The starting design was a 69-residue minibinder that laid two helices against its target, a thiol:disulfide interchange protein DsbD N-terminal domain-containing protein from an Alphaproteobacteria bacterium.

Target sequence: MPVSASQDRPTVQNVSRAVRWAGAVVVGLAIHAAAVSQTPAKPKSPFADTVAWSISAPAGDVKPGSRVKLSVKGAVVDGWHVYAQEQLPRGPIPLGVDVDKNSVATAAGALVVTAPVKAHDQSFGFETQYYDKDFTLEVPVQIDAKSATGAQQIPVSVYYQSCNGKVCHPPKTVTLSASVNVKAR

Starting binder sequence: MSELERVFRELEEFAREFLREYMEFWRRRGMLENPRREDLIRIAANLRVALRTIEEYGRYLLREYLRRQ

Backbone model:
Amino acid sequence: MPVSASQDRPTVQNVSRAVRWAGAVVVGLAIHAAAVSQTPAKPKSPFADTVAWSISAPAGDVKPGSRVKLSVKGAVVDGWHVYAQEQLPRGPIPLGVDVDKNSVATAAGALVVTAPVKAHDQSFGFETQYYDKDFTLEVPVQIDAKSATGAQQIPVSVYYQSCNGKVCHPPKTVTLSASVNVKAR
Amino acid sequence: MSELERVFRELEEFAREFLREYMEFWRRRGMLENPRREDLIRIAANLRVALRTIEEYGRYLLREYLRRQ
């Protein structure tokens, strides 16, 4: 009977039935791992995506040695919130952005971010900071003076944690690729 | 294999994947070999949240099992 199933499915929003597994509180249940066979088609993660990520670079050409800002956008799935950069040590994993090692660009300063919501968080039991609507992270980067010209890719990894007020997903890292056109002259 | 045994197997797999993703995150951040005190505090807090999520999934699996009876 599929009555009111949505509030009874913490991290599996009926989308990842393709497989799921956990070591939850198994009160009164015996675990018999020896019977588990290798199943060939299990999905890699039972945790549906809670953010749609995208990245863009400035329109037009950029010069070697210049500074530019990449724009990372997060579209948050309704009912979820994505934790922001500033958190208490005992809180959720803070949002972070790395410009991964590459020959085109390096990080060149602090992120400029949409202001997060600050509110009491049922998942942690105290005030946290988070996004529950679309948000943007501006990522300053320095284009290497010796960068190759032409179409180039800048790898950027975003790591984050999300909760829906009752359950939380494990932290996740997404790697995005910003396209820039590098032109000396 | 019994239907209830299948519930146990599915719950075990969910827990393994959940914890694997936590461990992989901390490995990627370099925290598994020489964690700082702040890292351990955050890990401990997140384990509490992880157990809640795993419990909720276990409850879901048992409700589905009962519905099929």

All structures and binding outcomes described here were computed predictions, and none was measured in an experiment.

On the binder's first helix, Phe14, Phe18, Tyr22 and Phe25 covered a largely nonpolar stretch of the target that included Pro46, Phe47, Pro170, Pro171, Ile93 and Tyr159. The second helix made more polar contacts. Its Arg42 hydrogen-bonded to the backbone of the target loop running from Leu88 to Pro92, and its later turns reached target Ser123, Phe124 and the segment from Lys166 to Cys168. Each variant was made from, and compared with, the best design up to that point, called the baseline.

## Aspartate 45 and asparagine 52

With aspartate in place of Ala45 and asparagine in place of Arg52, the modelled interaction became much stronger. Alanine had simply rested against target Arg90, whereas aspartate formed a salt bridge with it, hydrogen-bonded to the backbone of Gly91 and touched Phe124. Binder position 52 exchanged a hydrogen bond to the backbone of target Ser123 for one to that of Lys166, and the binder shifted. The new charge pair was a plausible source of the gain, although this variant did not separate the replacements. Both were carried forward.

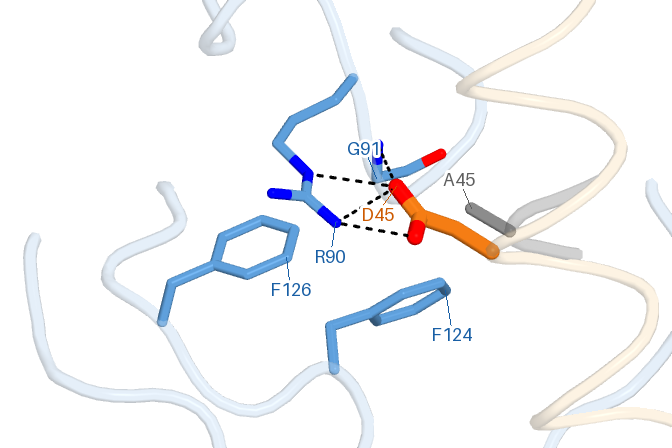
Aspartate (orange) in place of Ala45 (gray), with target Arg90, Gly91, Phe124 and Phe126 in blue. These views use one predicted model apiece and draw its polar contacts as dashes; the description keeps to bonds found in a majority of the models.

## Tyrosine 48

The variant with tyrosine in place of Arg48 was predicted to bind worse and was set aside. In the baseline, this second-helix arginine donated hydrogen bonds to the backbone of target Ser123 and Phe124. Tyrosine instead lay against target Arg90, and the binder adopted a different pose. A guanidinium group can engage neighbouring backbone carbonyls together, which a phenol ring probably could not reproduce.

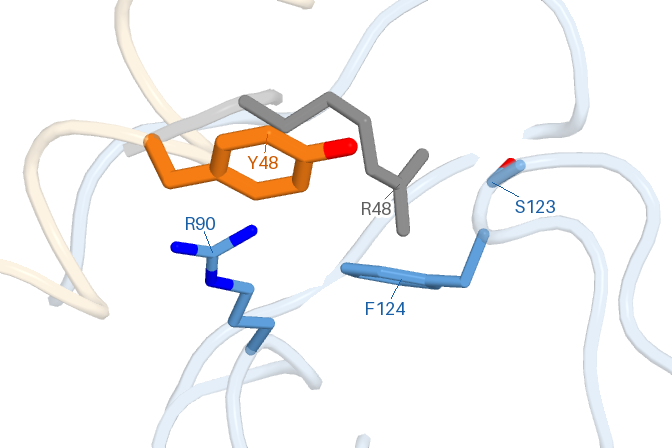
Tyrosine in place of Arg48, with target Arg90, Ser123 and Phe124.

## Tyrosine 48 and alanine 64

Combining tyrosine in place of Arg48 with alanine in place of Glu64 made binding much less likely, by the model. Tyrosine again gave up the backbone hydrogen bonds for contact with target Arg90 in a different pose. Binder position 64 had no consistent target partner before or after, so the contacts did not explain the larger loss. Neither replacement was kept.

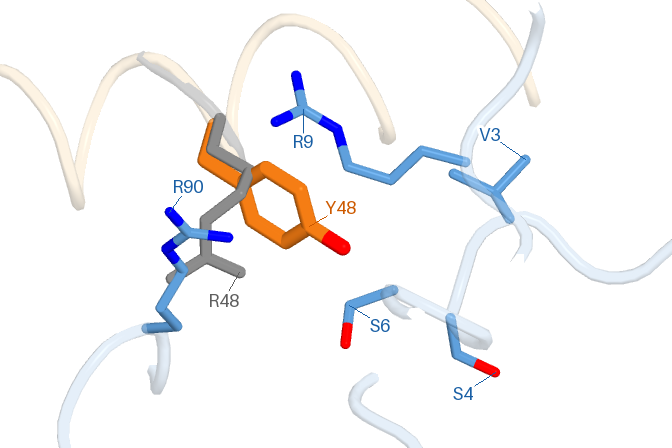
Tyrosine in place of Arg48, with the old binder laid onto the new pose near target Val3, Ser4, Ser6, Arg9 and Arg90.

## Leucine 25

Leucine in place of Phe25 weakened the modelled interaction, leaving the baseline unchanged. From the first helix, leucine reached the same target residues as phenylalanine: Ile93, Tyr159 and Pro171. The binder moved, however, so that its Tyr22 left target Pro170 and its Arg29 lost the salt bridge to target Asp98. The broad aromatic ring may have filled this patch in a way that kept its neighbours aligned.

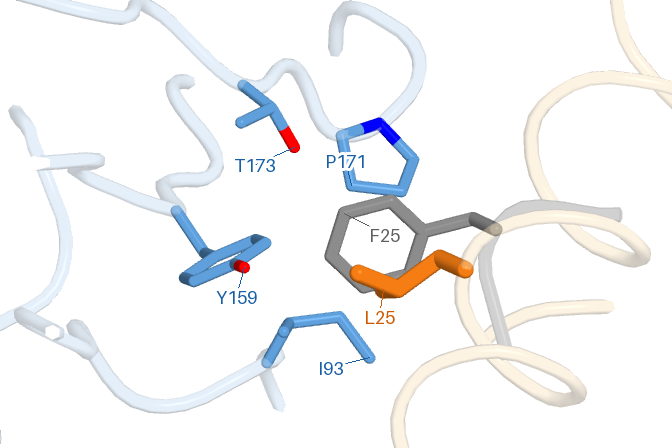
Leucine in place of Phe25, with target Ile93, Tyr159, Pro171 and Thr173.

## Serine 45

Serine in place of Asp45 gave a design predicted to bind far worse. Serine still touched target Arg90 and hydrogen-bonded to its backbone, but the salt bridge and the contacts with Gly91 and Phe124 disappeared. Binder Arg42 also slid from target Arg90 to Pro89. This single replacement suggested that a small polar group could not stand in for the carboxylate, and aspartate was retained.

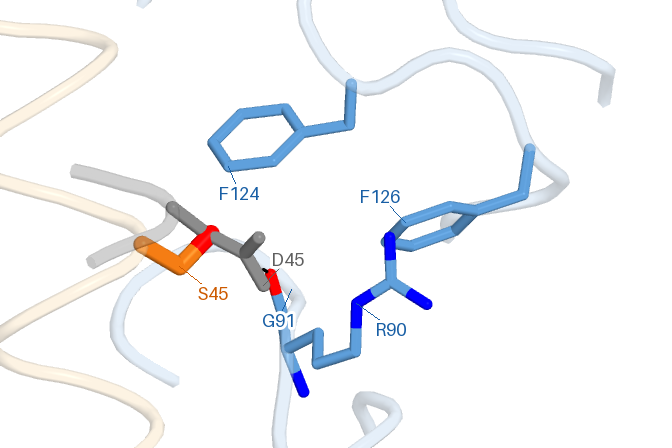
Serine in place of Asp45, with target Arg90, Gly91, Phe124 and Phe126.

## Leucine 18

Leucine in place of Phe18 strengthened the modelled interaction and became part of the baseline. The smaller side chain kept its nonpolar contacts with target Phe47 and Pro170 while giving up His169. As the binder adjusted, its Glu17 met target Pro46, and its Glu21 recovered a hydrogen bond to target Ser45 seen in the starting design. Reduced bulk may have let the first helix settle more favourably against that loop.

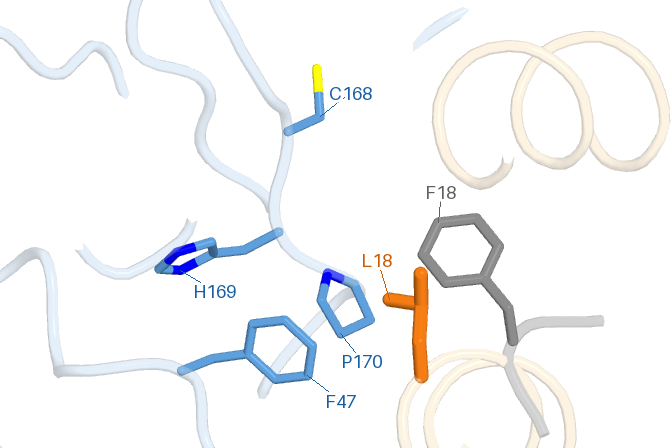
Leucine in place of Phe18, with target Phe47, Cys168, His169 and Pro170.

## Glutamine 17 and aspartate 52

Glutamine in place of Glu17, together with aspartate in place of Asn52, left predicted binding essentially unchanged. Glutamine lay against target Pro46 as glutamate had, a contact that needs no charge. Aspartate lost the hydrogen bond to the backbone of target Lys166 and only grazed that residue. Either the bond contributed little or the replacements offset each other, and the baseline stood.

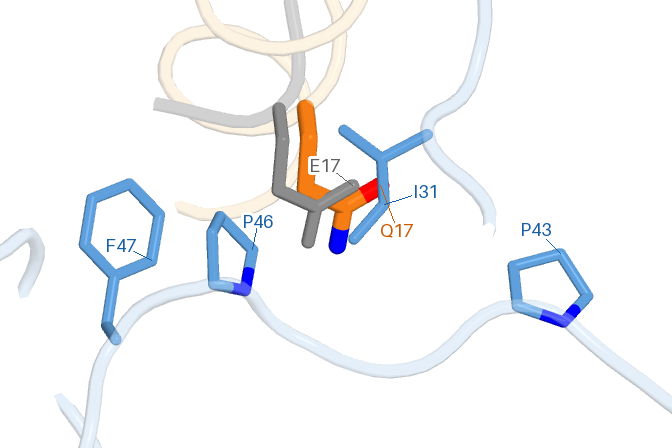
Glutamine in place of Glu17, with target Ile31, Pro43, Pro46 and Phe47.

## Glutamate 14 and arginine 21

A variant carrying glutamate in place of Phe14 and arginine in place of Glu21 was less likely to bind, by the model, and was dropped. Phenylalanine had covered target Pro46 and Phe47, nonpolar rings that the charged glutamate scarcely reached. Arginine kept contact with target Pro170 but lost Phe47 and the hydrogen bond to Ser45. Both replacements withdrew contacts from the same loop, so either could have been responsible.

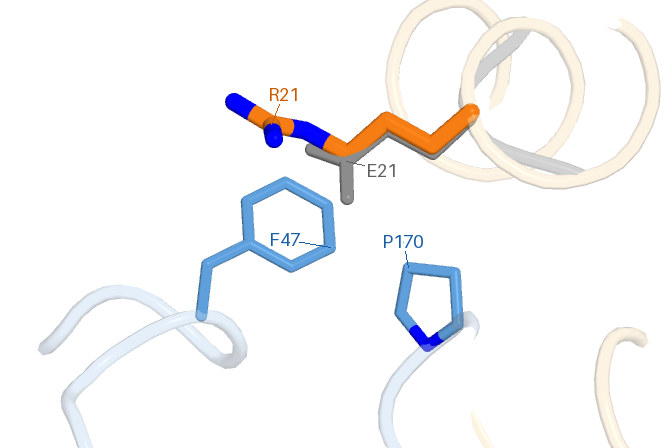
Arginine in place of Glu21, with the old binder laid onto the new pose near target Phe47 and Pro170.

## Valine 25 and proline 52

With valine in place of Phe25 and proline in place of Asn52, the modelled interaction became much weaker. The short valine reached target Ile93 and Pro171 but no longer Tyr159, and proline lost the hydrogen bond to target Lys166. The first helix also shed contacts with target Pro46 and Phe47. Proline lacks the backbone amide hydrogen that a helix uses, so distortion may have compounded the poorer packing. The pair was discarded.

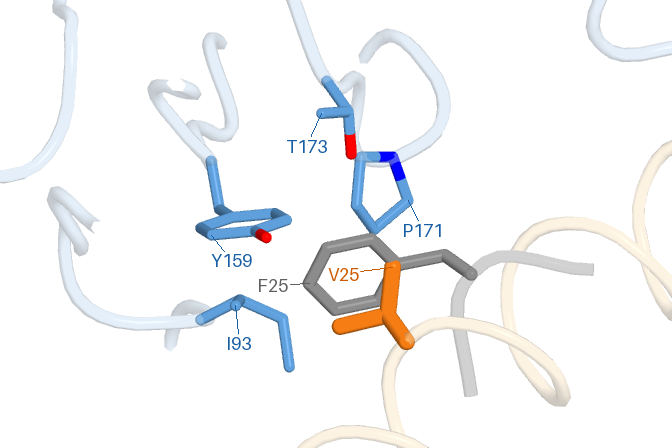
Valine in place of Phe25, with target Ile93, Tyr159, Pro171 and Thr173.

## Methionine 49

Methionine in place of Val49 worsened predicted binding and was not adopted. It preserved valine's contacts with target Phe124 and Cys168 and added Ser123, but binder Asn46 lost contact with Phe124 as the pose shifted. A compact side chain appeared to suit this part of the second helix better than a long, flexible one.

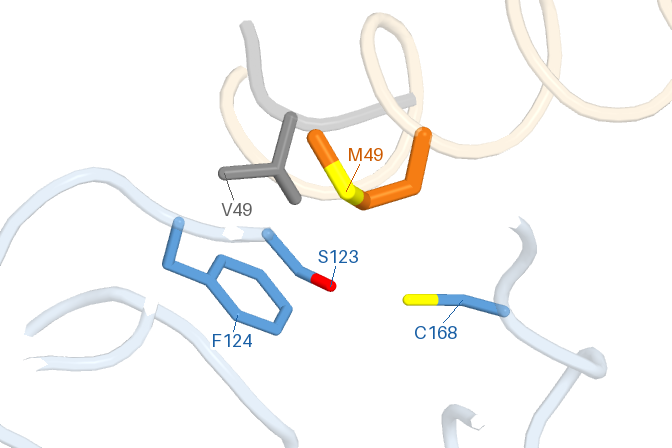
Methionine in place of Val49, with target Ser123, Phe124 and Cys168.

## Glutamate 45

Glutamate in place of Asp45 made the design far less likely to bind, by the model. Although it carried the same charge and still touched target Arg90 and Phe124, glutamate formed neither the salt bridge nor the hydrogen bond to Gly91. Binder Arg42 and Asn46 also lost backbone hydrogen bonds to that loop. The extra methylene probably misplaced the carboxylate. Taken with the serine variant, this implied that both charge and reach mattered, and aspartate stayed.

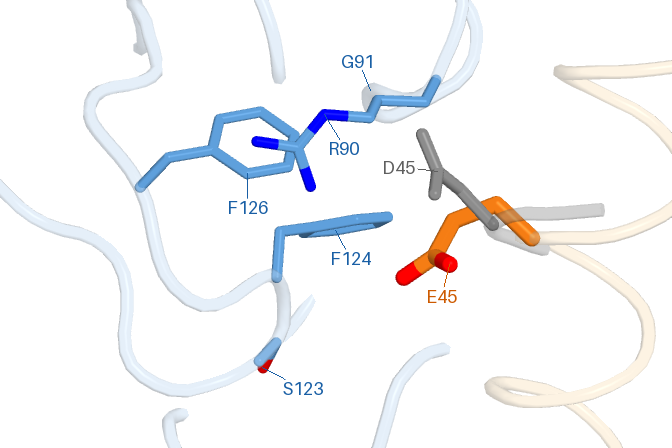
Glutamate in place of Asp45, with target Arg90, Gly91, Ser123, Phe124 and Phe126.

## Leucine 42 and methionine 46

The design with leucine in place of Arg42 and methionine in place of Asn46 was predicted to bind far worse and was rejected. Arginine had hydrogen-bonded to the backbone of target Leu88, Arg90, Gly91 and Pro92, while asparagine bonded to Gly91 and Gln161. The variant could not be placed reliably on the target, so its contacts were unknown. Nonpolar side chains presumably could not sustain this network, although the share of each replacement was unresolved.

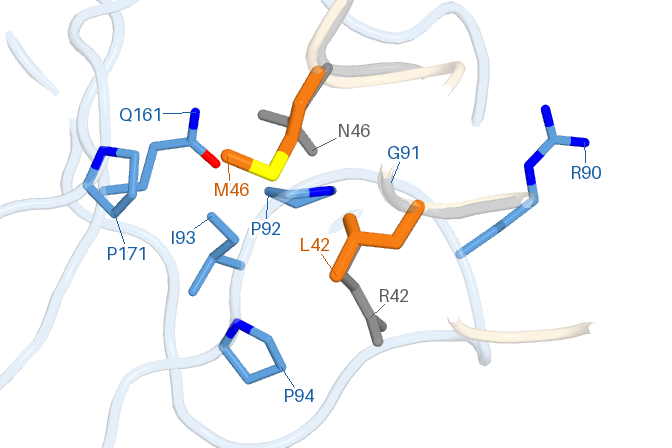
Leucine in place of Arg42 and methionine in place of Asn46, laid onto the earlier pose near target Arg90 to Pro94, Gln161 and Pro171.

## Isoleucine 49 and tyrosine 53

Isoleucine in place of Val49 and tyrosine in place of Thr53 together weakened the modelled interaction. Isoleucine kept target Cys168 but lost Phe124. Threonine had touched target Val167 and hydrogen-bonded to the backbone of Cys168, whereas tyrosine reached Phe47, His169 and Pro170 and bonded to the Phe47 backbone. The added bulk may have forced the different pose that accompanied these contacts, and neither replacement was kept.

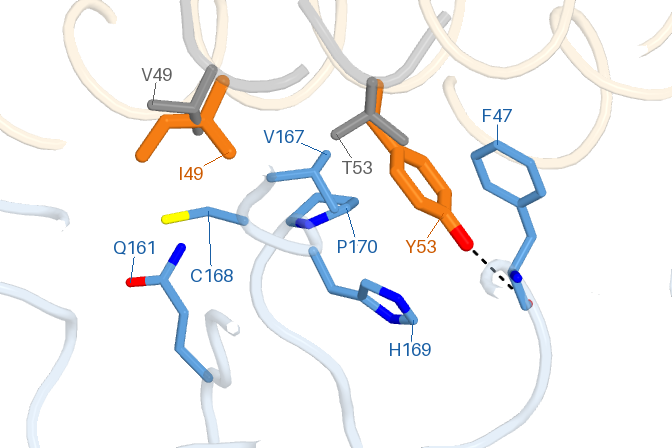
Tyrosine in place of Thr53 and isoleucine in place of Val49, with the old binder laid onto the new pose near target Phe47, Gln161 and Val167 to Pro170.

## Phenylalanine 48 and histidine 60

With phenylalanine in place of Arg48 and histidine in place of Tyr60, predicted binding fell sharply, and the baseline was retained. Phenylalanine, whose ring cannot donate arginine's hydrogen bonds, left target Ser123 and Phe124 for Ala5 and Arg9 near the N-terminus. Histidine lost tyrosine's contact with target Pro10 and found no lasting alternative. The result agreed with a preference for arginine at position 48 without isolating it.

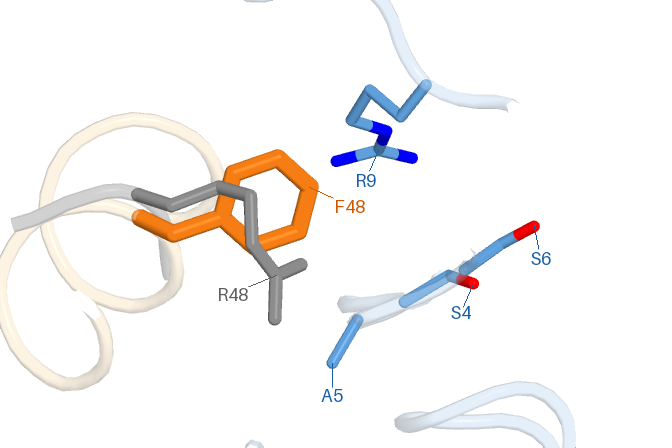
Phenylalanine in place of Arg48, with the old binder laid onto the new pose near target Ser4, Ala5, Ser6 and Arg9.

## Methionine 29 and tyrosine 48

Pairing methionine in place of Arg29 with tyrosine in place of Arg48 made binding less likely, by the model. Methionine remained against target Tyr159 but lost the hydrogen bond to it and the salt bridge to Asp98. The new tyrosine only brushed target Ser123. Because that tyrosine had been unfavourable alone, the cost of the methionine was uncertain. Neither was carried forward.

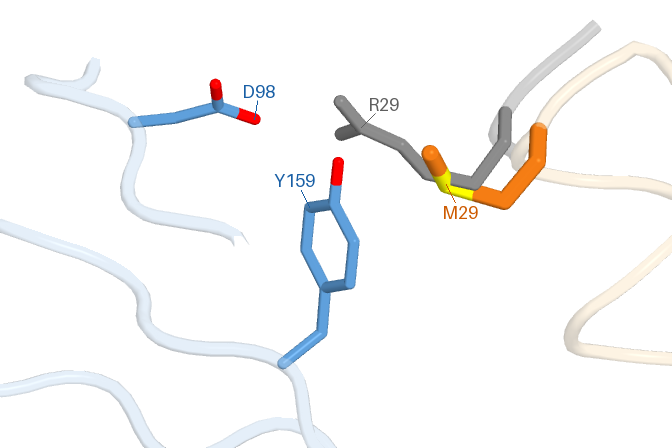
Methionine in place of Arg29, with target Asp98 and Tyr159.

## Tyrosine 18 and asparagine 56

Tyrosine in place of Leu18, accompanied by asparagine in place of Glu56, greatly weakened the modelled interaction. Tyrosine added a hydrogen bond to the backbone of target His169, and asparagine traded contact with target Val167 for a backbone bond to Lys166. Meanwhile, binder Phe14 lost target Pro46, and binder Tyr22 lost Gln161 and Pro170. A large ring at position 18 may have displaced the first helix, consistent with leucine's advantage over phenylalanine, though asparagine could also have contributed. The variant was set aside.

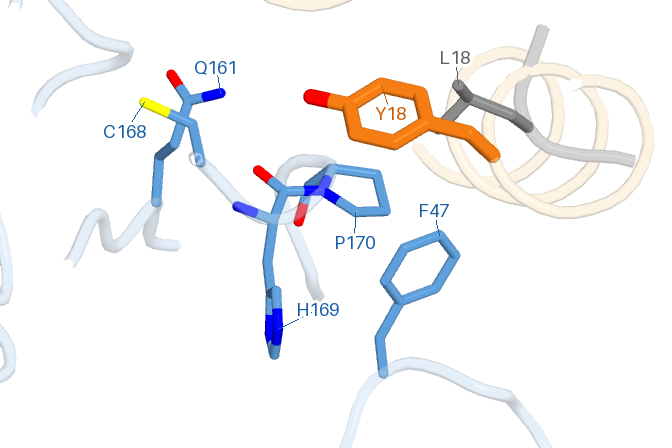
Tyrosine in place of Leu18, with target Phe47, Gln161, Cys168, His169 and Pro170.

## Aspartate 21 and proline 48

Given aspartate in place of Glu21 and proline in place of Arg48, the design was predicted to bind much worse and was not kept. It took a different pose in which neither new residue held a stable target contact. Glutamate's contacts with target Ser45, Phe47 and Pro170 vanished, as did arginine's bonds to Ser123 and Phe124. Aspartate may have been too short, and proline may have disturbed the second helix.

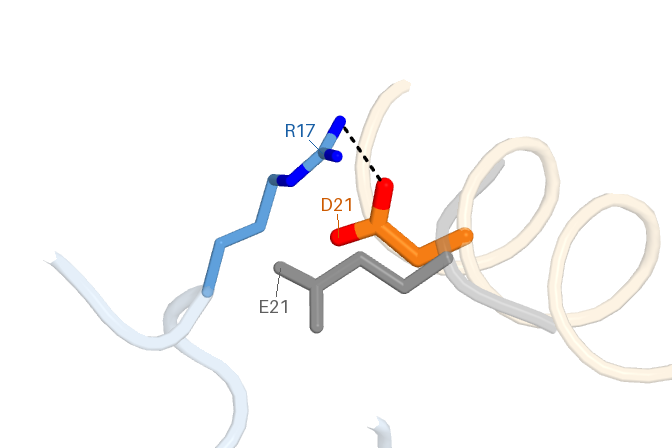
Aspartate in place of Glu21, with the old binder laid onto the new pose near target Arg17.

## The final design and the target's preferences

The best design carried leucine in place of Phe18, aspartate in place of Ala45 and asparagine in place of Arg52. It was predicted to bind far better than the starting design, with a confidently modelled interface.

Final binder sequence: MSELERVFRELEEFARELLREYMEFWRRRGMLENPRREDLIRIADNLRVALNTIEEYGRYLLREYLRRQ

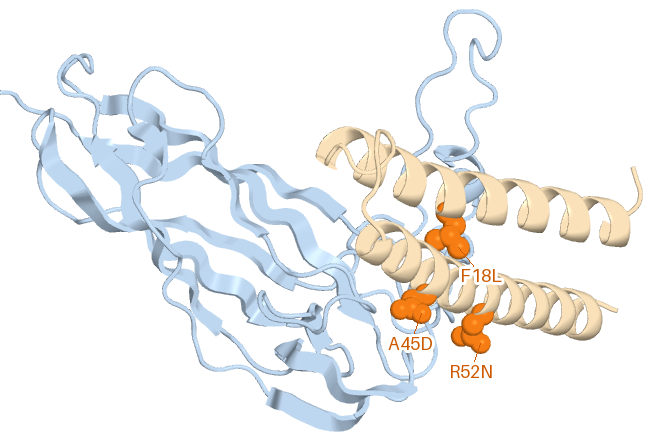
The final complex, with the target in pale blue, the binder in pale orange and the side chains that differ from the start as orange spheres.

On the binder's second helix, the predictions favoured precisely placed polar groups. The clearest preference was for aspartate at position 45, facing target Arg90 and Gly91. Binder Arg42, Asn46 and Arg48 hydrogen-bonded to target loop backbones, although the first two were only replaced together. Compact Val49 and Thr53 suited the surface around target Cys168, while position 52 appeared to accept asparagine or aspartate.

On the first helix, the predictions favoured nonpolar side chains sized to their sites: leucine at 18 against target Phe47 and Pro170, and phenylalanine at 25 against Ile93, Tyr159 and Pro171. Paired replacements gave more tentative support to binder Phe14, Glu21 and Arg29. The changes to avoid, by the model, were serine or glutamate at 45, aromatic rings at 18 or 48, smaller side chains at 25, extra bulk at 49, a nonpolar pair at 42 and 46, and probably proline within the second helix.